# Fitting a minibinder to an ArnR1-like winged helix domain

The target is an ArnR1-like winged helix-turn-helix domain-containing protein from Nitrosocosmicus. Its binding site is largely helical, with a hydrophobic middle bordered by charged side chains and loops.

Target sequence: MSGTSSFESDEESERKVRSIILAHLYMQKREKQDKVSFQEIEDIVSSMDQSYLKLDLGKLWNNSNLVKITDSNEFTITDEGMAEEEKRIKENRIID

Starting binder, a 64-residue miniprotein: SSSRARKVFKALFRLVRRSGSKDAVTTAIRELKKAGLSDETARYYAYIIFNFLREQAEGEEEDQ

Predicted complex (target, then binder):
């Protein structure tokens, strides 16, 4: 809570992380890799912005059916997650 | 396989951050297609990464 009204909220940070991680999990699933380690997710998140490591990465999808987190902190994309990412890819074709 | 994808993502973040330009996006698309992604998917990832980094650097351009 930094007091800058146009700066990034925690919710916005979570959306950005979820978006990039979903894309990564989608790509891994296409390569027949069903599970992605916590370390690999952490590496991607720190590359985005090291401050995002404060986010509870294990809870990002608690209320969503797109990604599941195992008891070993491994991330896996669901069939719903695959469909959602494919939909997002098609919708973003409207790029100048 | 999975480590290759991770390395590609890390490299793309570094590349786009360093350039901040359309050349970086084109290079990112090429690298993702080499990793086996379709043209549409590679463009999607590259634009997602580029937009994220642009927003981080400028605070949306209008925000000053």
């Amino acid at each position: 809570m930094s007091g800058t009204s146009s700066f990034e909220s925690d919710e916005e940070s979570e959306r950005k992380v979820r978006s990039i991680i979903l894309a990564h999990l989608y790509m891994q699933k296409r390569e027949k890799q069903d599970k992605v380690s916590f370390q690999e997710i952490e590496d991607i998140v720190s590359s985005m912005d090291q401050s995002y490591l404060k986010l509870d990465l294990g809870k990002l999808w608690n209320n969503s059916n797109l990604v599941k987190i195992t008891d070993s902190n491994e991330f896996t994309i669901t069939d719903e997650g695959m469909a959602e990412e494919e939909k997002r890819i098609k919708e973003n074709r409207i790029i100048d | 396989s999975s480590s290759r994808a991770r390395k590609v993502f890390k490299a793309l973040f570094r590349l786009v951050r360093r350039s901040g330009s359309k050349d970086a996006v084109t290079t990112a698309i090429r690298e993702l297609k080499k990793a086996g992604l379709s043209d549409e998917t590679a463009r999607y990832y590259a634009y997602i990464i580029f937009n994220f980094l642009r927003e981080q650097a400028e605070g949306e351009e209008e925000d000053q």

The structures and outcomes described here are model predictions, and experiments might show different effects on binding.

The binder meets the site mainly through helices 1 and 3. At the outset its F9, F13, Y45, I48 and F52 cover a surface that includes the target's I20, A23, M27 and M48, with salt bridges and hydrogen bonds around the edge. Each trial makes several replacements in the best design so far, called the incumbent, and is compared with it.

## The aromatic centre and its rim

Trial 1 combines F9Y and F52Y, and is predicted to be harmful. In the incumbent, F9 rests against the target's H24 and M27, and F52 against its K16, M48 and Y52. The variant cannot be placed with confidence, so its contacts are unknown. Each tyrosine adds a hydroxyl, which may be costly to bury without a hydrogen-bonding partner.

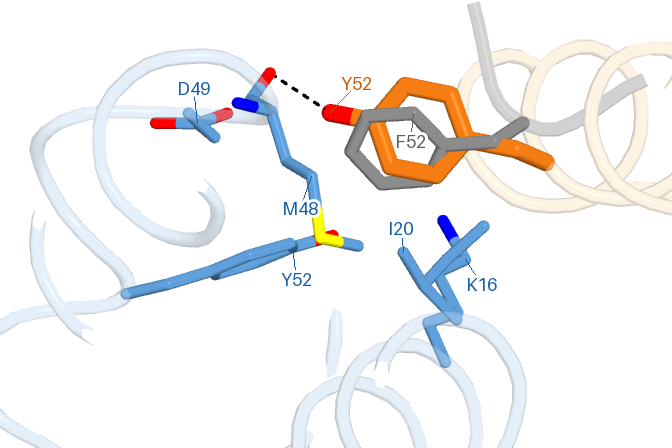
F52Y is shown among the target's K16, I20, M48, D49 and Y52, with the old side chain in gray, the new one in orange and target residues in blue. Throughout, dashed lines are the polar contacts of just the one model drawn; only those that persist from model to model count as bonds in the text.

Trial 2, with F9K, Y45W and Q56M, comes out behind in the prediction. Again there is no reliable pose. Lysine brings a charge to the nonpolar place of F9. Tryptophan lacks the hydroxyl with which Y45, lying over the target's A23 and M27, can bond to the A23 backbone. Methionine cannot keep the hydrogen bond from Q56 to the target's D49. Any of these could contribute.

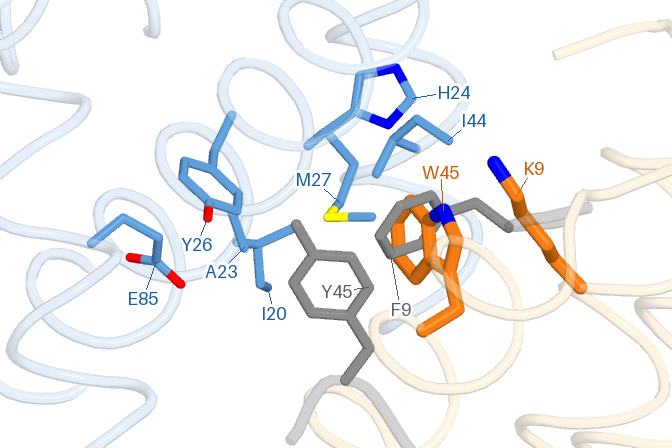
Y45W and F9K appear with the target's I20, A23, H24, Y26, M27, I44 and E85.

In trial 3, R6S and G59R together are predicted to boost binding. On helix 1, the serine stays against the target's E40 but gives up the arginine's salt bridge to the target's D43. On helix 3, R59 reaches the target's S6 and E8, where glycine made no lasting contact. Arginine plausibly suits this acidic area, and it also favors a helix more than glycine does. The binder's Y45 gains a hydrogen bond to the target's E85 as well. Both replacements enter the incumbent.

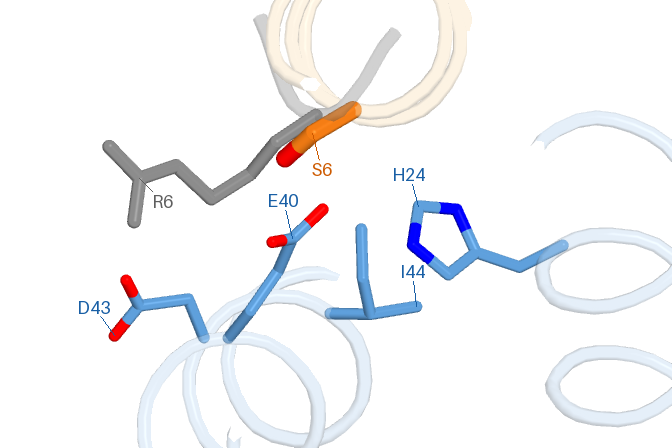
R6S is drawn beside the target's H24, E40, D43 and I44.

## Along the far half of helix 3

Trial 4 pairs N51L with D63E and is inferior by the score. N51 lies against the target's I94, whereas leucine only grazes it despite being more hydrophobic. The longer glutamate at position 63 loses the aspartate's hydrogen bond to the target's S6. The binder's Y45 also loses contacts with the target's A23 backbone, Y26 and E85, so the cost may extend beyond the replaced positions.

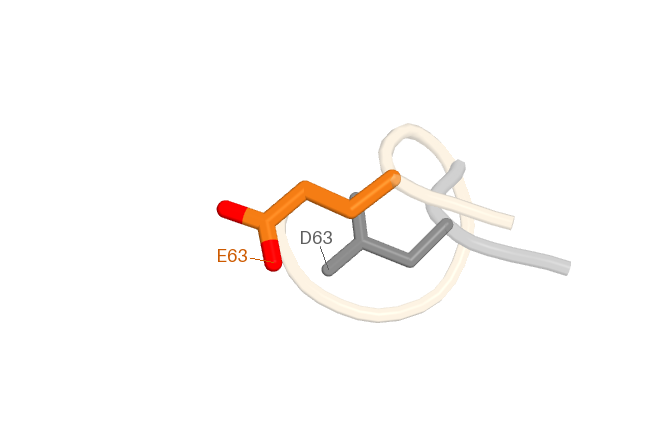
D63E is shown with the old binder laid onto the new pose, and no target residue is near enough to draw.

R59M and E62Y, in trial 5, are predicted to diminish binding. Methionine only brushes the target's E8 and K16, in place of the arginine's firmer contact with the target's S6 and E8. Y62 finds no regular partner, although E62 had only a marginal hold on the target's S5 and S6. The result is consistent with a preference for arginine beside this acidic stretch.

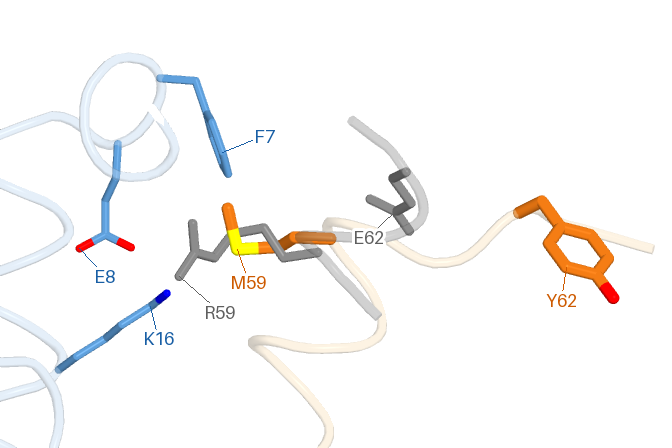
R59M and E62Y appear near the target's F7, E8 and K16, with the old binder superimposed on the new pose.

Trial 6 introduces E55A and Q56N, which are predicted to be harmful. E55 forms a salt bridge with the target's K16 while sitting close to the like charge of the target's E12, and alanine removes both interactions. The shorter amide at position 56 bonds to the target's K16 instead of its D49. Apparently the new bond and the relief of repulsion do not repay what is lost.

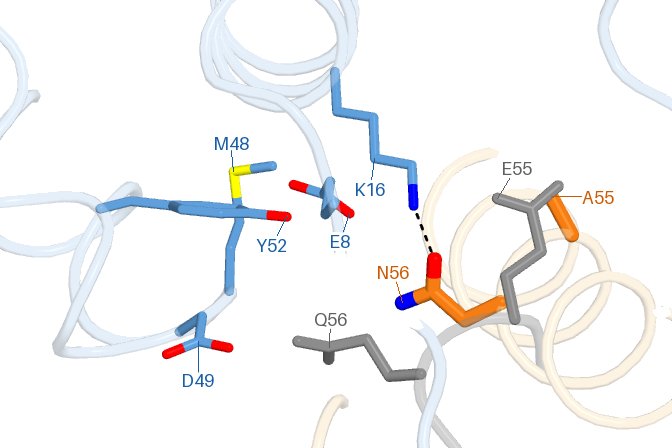
Q56N and E55A are seen with the target's E8, K16, M48, D49 and Y52.

With S1L and F52S, trial 7 comes out far behind in the prediction. No trustworthy pose emerges. S1 is a terminal residue with only a glancing contact to the target's E31, while F52 is nested among the target's K16, M48 and Y52. Exchanging that ring for a small polar group is the likelier cause, since it would leave nonpolar surface uncovered.

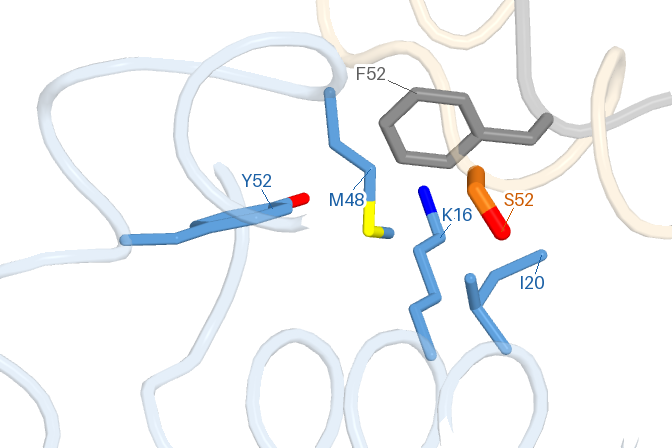
F52S is shown against the target's K16, I20, M48 and Y52.

## Helix 3 and the start of helix 1

Trial 8 makes E40L and F50Y, and is superior by the score. The binder's position 40 touches the target's I89 before and after, but now offers a hydrocarbon side chain in place of an acid, a reasonable match for isoleucine. Neither ring at position 50 engages the target consistently. Elsewhere, the binder's S3 and the backbone of its A5 gain hydrogen bonds to the target's E31, while its Y45 loses the bond to the target's A23. Both replacements are kept.

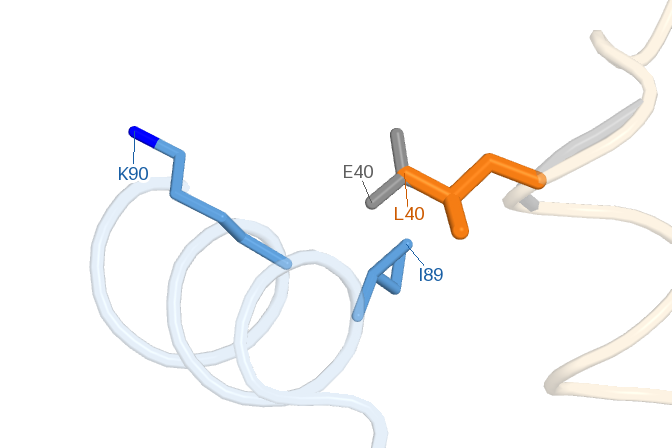
E40L is drawn next to the target's I89 and K90.

Trial 9 brings together R4F, A5V and L37F, and is predicted to diminish binding. Phenylalanine at position 4 loses the arginine's light touch on the target's E31. V5 skims the target's H24 and Q28 without the alanine's backbone bond to that glutamate. In a binder loop, F37 fails to keep the leucine's contact with the target's M27. The whole pose shifts, suggesting that the larger hydrophobic groups fit poorly here.

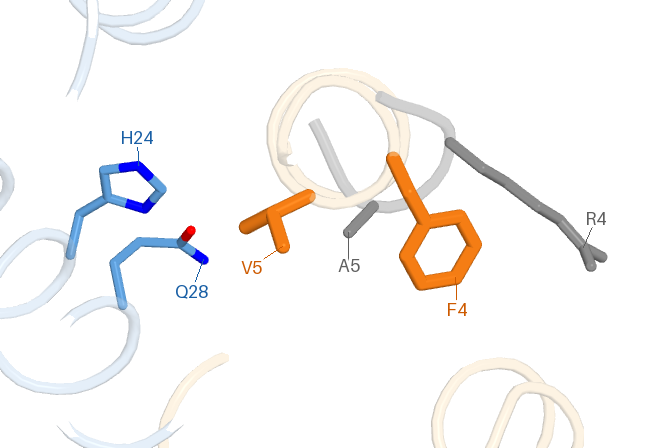
A5V and R4F appear with the target's H24 and Q28, the old binder being overlaid on the new pose.

In trial 10, I48F and F52N prove far inferior by the score. The new ring at position 48 meets the target's S19 and I20, where isoleucine leaned on its I94. Asparagine at position 52 retains only faint contact with the target's K16 and M48. The binder also loses the hydrogen bond from Q56 to the target's D49 and a salt bridge from R59 to the target's E12. A ring one helical turn away seems no substitute for F52.

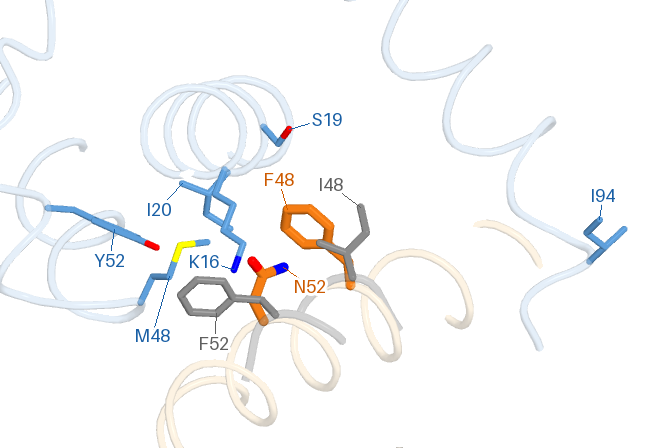
I48F and F52N are shown among the target's K16, S19, I20, M48, Y52 and I94.

Trial 11 couples F52N with E55D and is predicted to be very harmful. This variant has no dependable pose. The incumbent's F52 and E55 both engage the target's K16, one through nonpolar contact and the other through charge, and both side chains are shortened here. Every design so far with a small polar residue at position 52 has fared much worse, which points to a need for the ring.

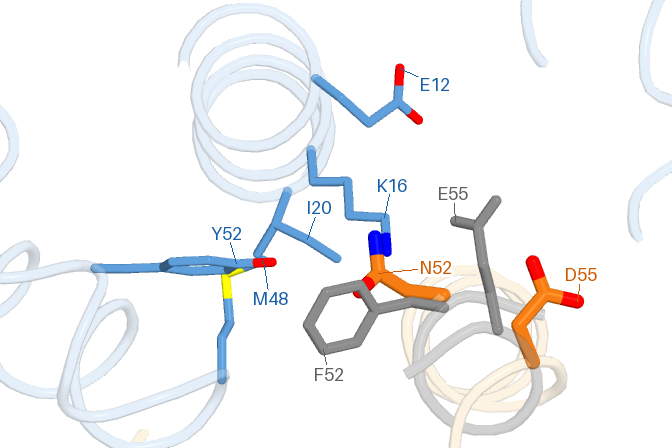
F52N and E55D are drawn with the target's E12, K16, I20, M48 and Y52.

A5G and Q56R put trial 12 far behind in the prediction. Glycine loses the backbone bond to the target's E31 and makes only weak contact with its H24, M27 and Q28. R56 turns the glutamine's hydrogen bond with the target's D49 into a salt bridge, and the binder's K10 gains another with the target's D43. These favorable-looking pairs do not explain the outcome. Glycine may loosen the start of helix 1, but its effect is not isolated.

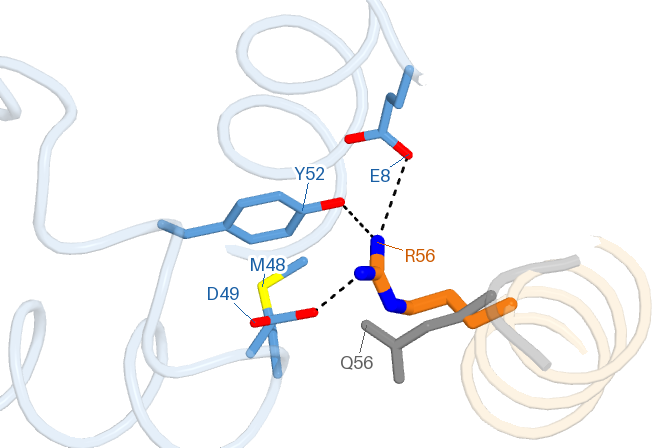
Q56R is seen beside the target's E8, M48, D49 and Y52.

Trial 13 combines A5P, Y47N and Q56L, and is predicted to boost binding greatly. Proline trades the alanine's backbone bond for close contact with the target's M27 and E31, and the binder's S6 takes over hydrogen bonding to that glutamate. Proline is often comfortable in a helix's first turn and may steady this one. N47 only grazes the target's I94, where tyrosine touched its D96. L56 lies against the target's D49 without the former hydrogen bond, so that bond appears dispensable. All three replacements pass into the incumbent and share the credit.

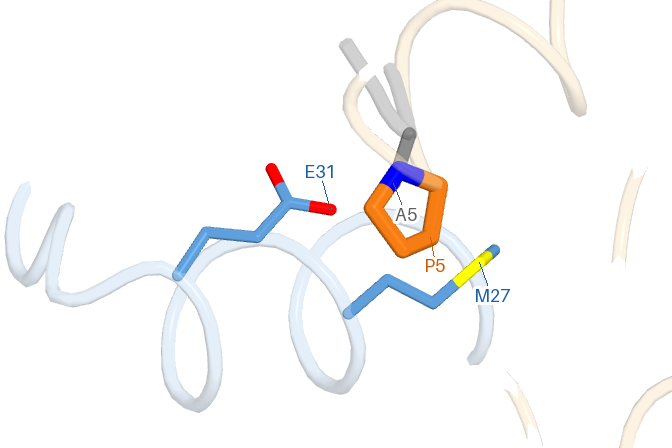
A5P is shown against the target's M27 and E31.

## The flanks and the hydrophobic middle

Trial 14, with R4K and L12F, is far inferior by the score. R4 now forms a salt bridge with the target's E31, and lysine fails to keep it despite carrying the same charge. The binder's position 12 has no lasting target contact with either side chain, yet its neighbors K10 and F13 lose touch with the target's D43 and I44, respectively. The bulkier ring may disturb how helix 1 sits, adding to the cost of the lost bridge.

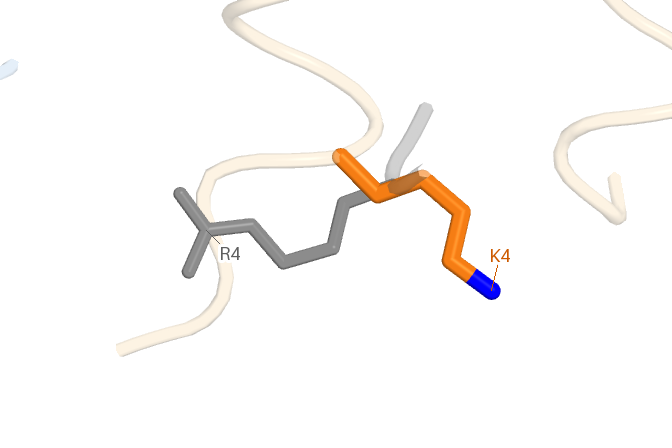
R4K is shown with the old binder laid onto the new pose, without any target residue close enough to include.

In trial 15, I48F and E55D are predicted to be harmful. F48 presses against the target's S19 and I20, where isoleucine made only slight contact with the latter. D55 keeps the salt bridge to the target's K16 and is no longer close to its E12. These local changes look favorable and leave the result unexplained. Farther away, the binder's P5 and K10 part from the target's M27 and D43, so a fuller fit in one place may unseat another.

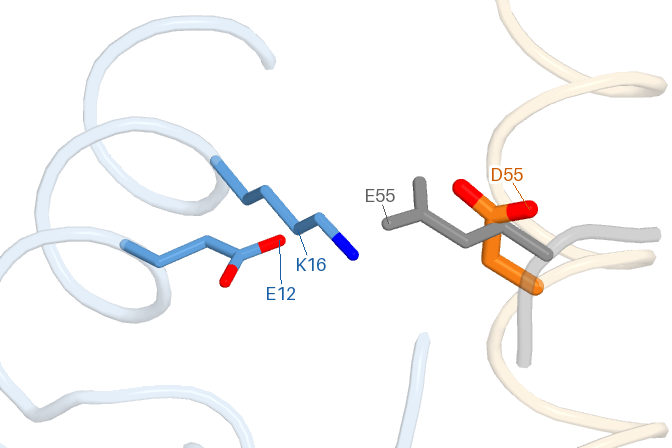
E55D appears with the target's E12 and K16.

Trial 16 makes L37Y and L56N, and comes out far behind in the prediction. Tyrosine touches the target's M27 more fully than leucine did. N56 leaves the target's D49 and bonds to its K16, as in trial 6, while the binder's F9 and F13 both lose the target's I44. Neither design with that asparagine improves on its incumbent, so the bond to the lysine may be a poor exchange.

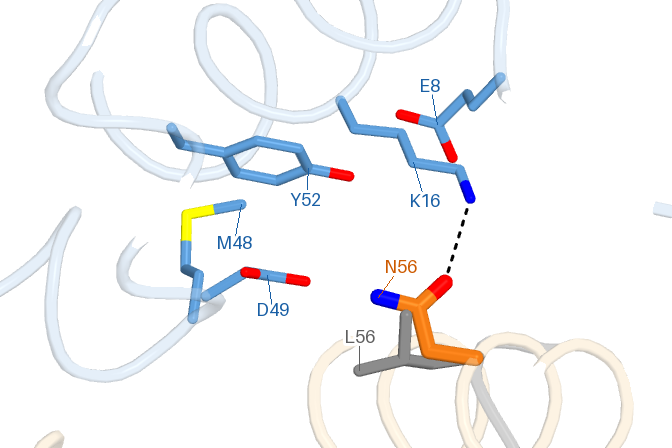
L56N is drawn among the target's E8, K16, M48, D49 and Y52.

N51E and E60A, in trial 17, are predicted to be helpful. E51 reaches the target's I94, which asparagine no longer contacts consistently in the incumbent. Alanine at position 60 removes a negative charge near the target's D49, probably easing repulsion without needing a contact of its own. At the other end of the binder, S3 gains hydrogen bonds to the target's Q28 and E40 as the binder's S6 releases the target's E31. Both replacements are carried forward.

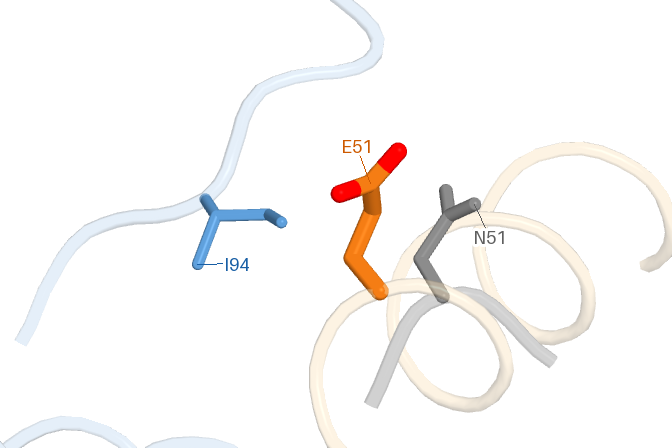
N51E is shown beside the target's I94.

Trial 18 pairs F13I with I48F and is predicted to diminish binding sharply. I13 keeps the target's S47 and M48 and meets its I44, but loses the ring's contact with its I20. F48 extends beyond the target's I94 to its S19, I20 and A23. The binder's S3 hydrogen bonds and R4 salt bridge disappear, although its S6 bonds to the target's E31 again. Phenylalanine at position 48 has accompanied a setback each time, suggesting that its broader contact does not mean a better fit.

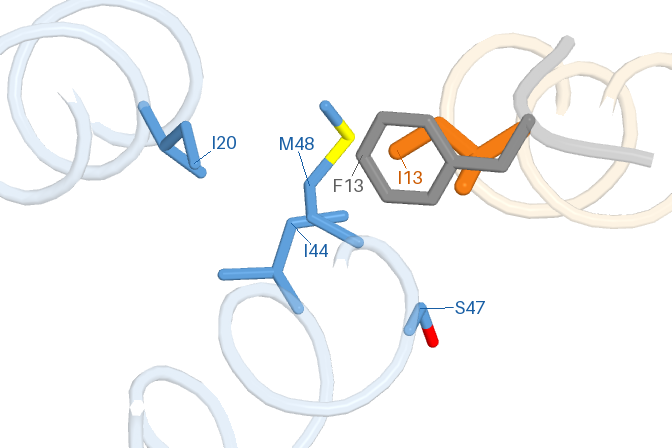
F13I is seen with the target's I20, I44, S47 and M48.

With E51R and R59K, trial 19 is far inferior by the score. The variant yields no convincing pose. In the incumbent, E51 touches the target's I94, and R59 lies along the target's E8 while forming a salt bridge with its E12. Lysine may lack the necessary reach or bonding geometry, and the charge reversal at position 51 may also matter.

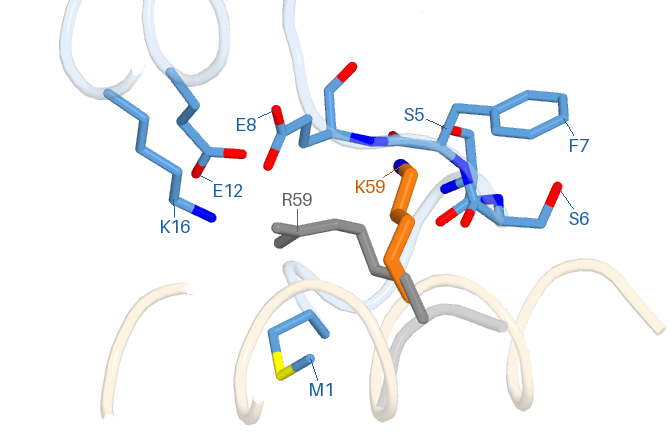
R59K is shown with the target's M1, S5, S6, F7, E8, E12 and K16, the variant being laid onto the earlier design's pose.

## The interface as a whole

The best design is the one from trial 17, which carries A5P, R6S, E40L, Y47N, F50Y, N51E, Q56L, G59R and E60A. It comes out far ahead of the starting binder in the prediction, and its interface is modelled with confidence.

Final sequence: SSSRPSKVFKALFRLVRRSGSKDAVTTAIRELKKAGLSDLTARYYANIIYEFLRELAERAEEDQ

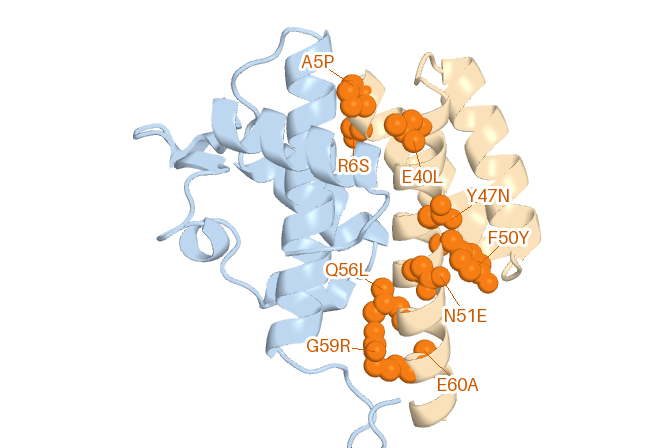
The final complex shows the target in pale blue and the binder in pale orange, with side chains that differ from the start as orange spheres.

Because replacements always come in groups, the preference at any one position remains an inference. The predictions favor a centre built from the binder's phenylalanines: F9 over the target's A23, H24 and M27, F13 over its I20, S47 and M48, and F52 among its K16, S19, I20, M48 and I94. Next to these, the binder's Y45 covers the target's M27 and bonds to its E85.

Around that centre, they favor moderate nonpolar side chains on the binder: P5 and L37 at the target's M27, L40 at its I89, I48 at its I94 and L56 at its D49 and Y52. At the rim, the binder's R4, K10, E55 and R59 pair with the target's E31, D43, K16 and E12, respectively. Glutamate at binder position 51 and a small neutral residue at 60 complete the favored pattern.

The predictions argue against polar substitutes for the binder's F9 or F52, rings at its positions 37 and 48, shorter side chains at 55, asparagine at 56, and lysine in place of R4 or R59. An added contact or salt bridge is not enough by itself, and the favored designs are those that improve the edges while keeping the aromatic centre in place.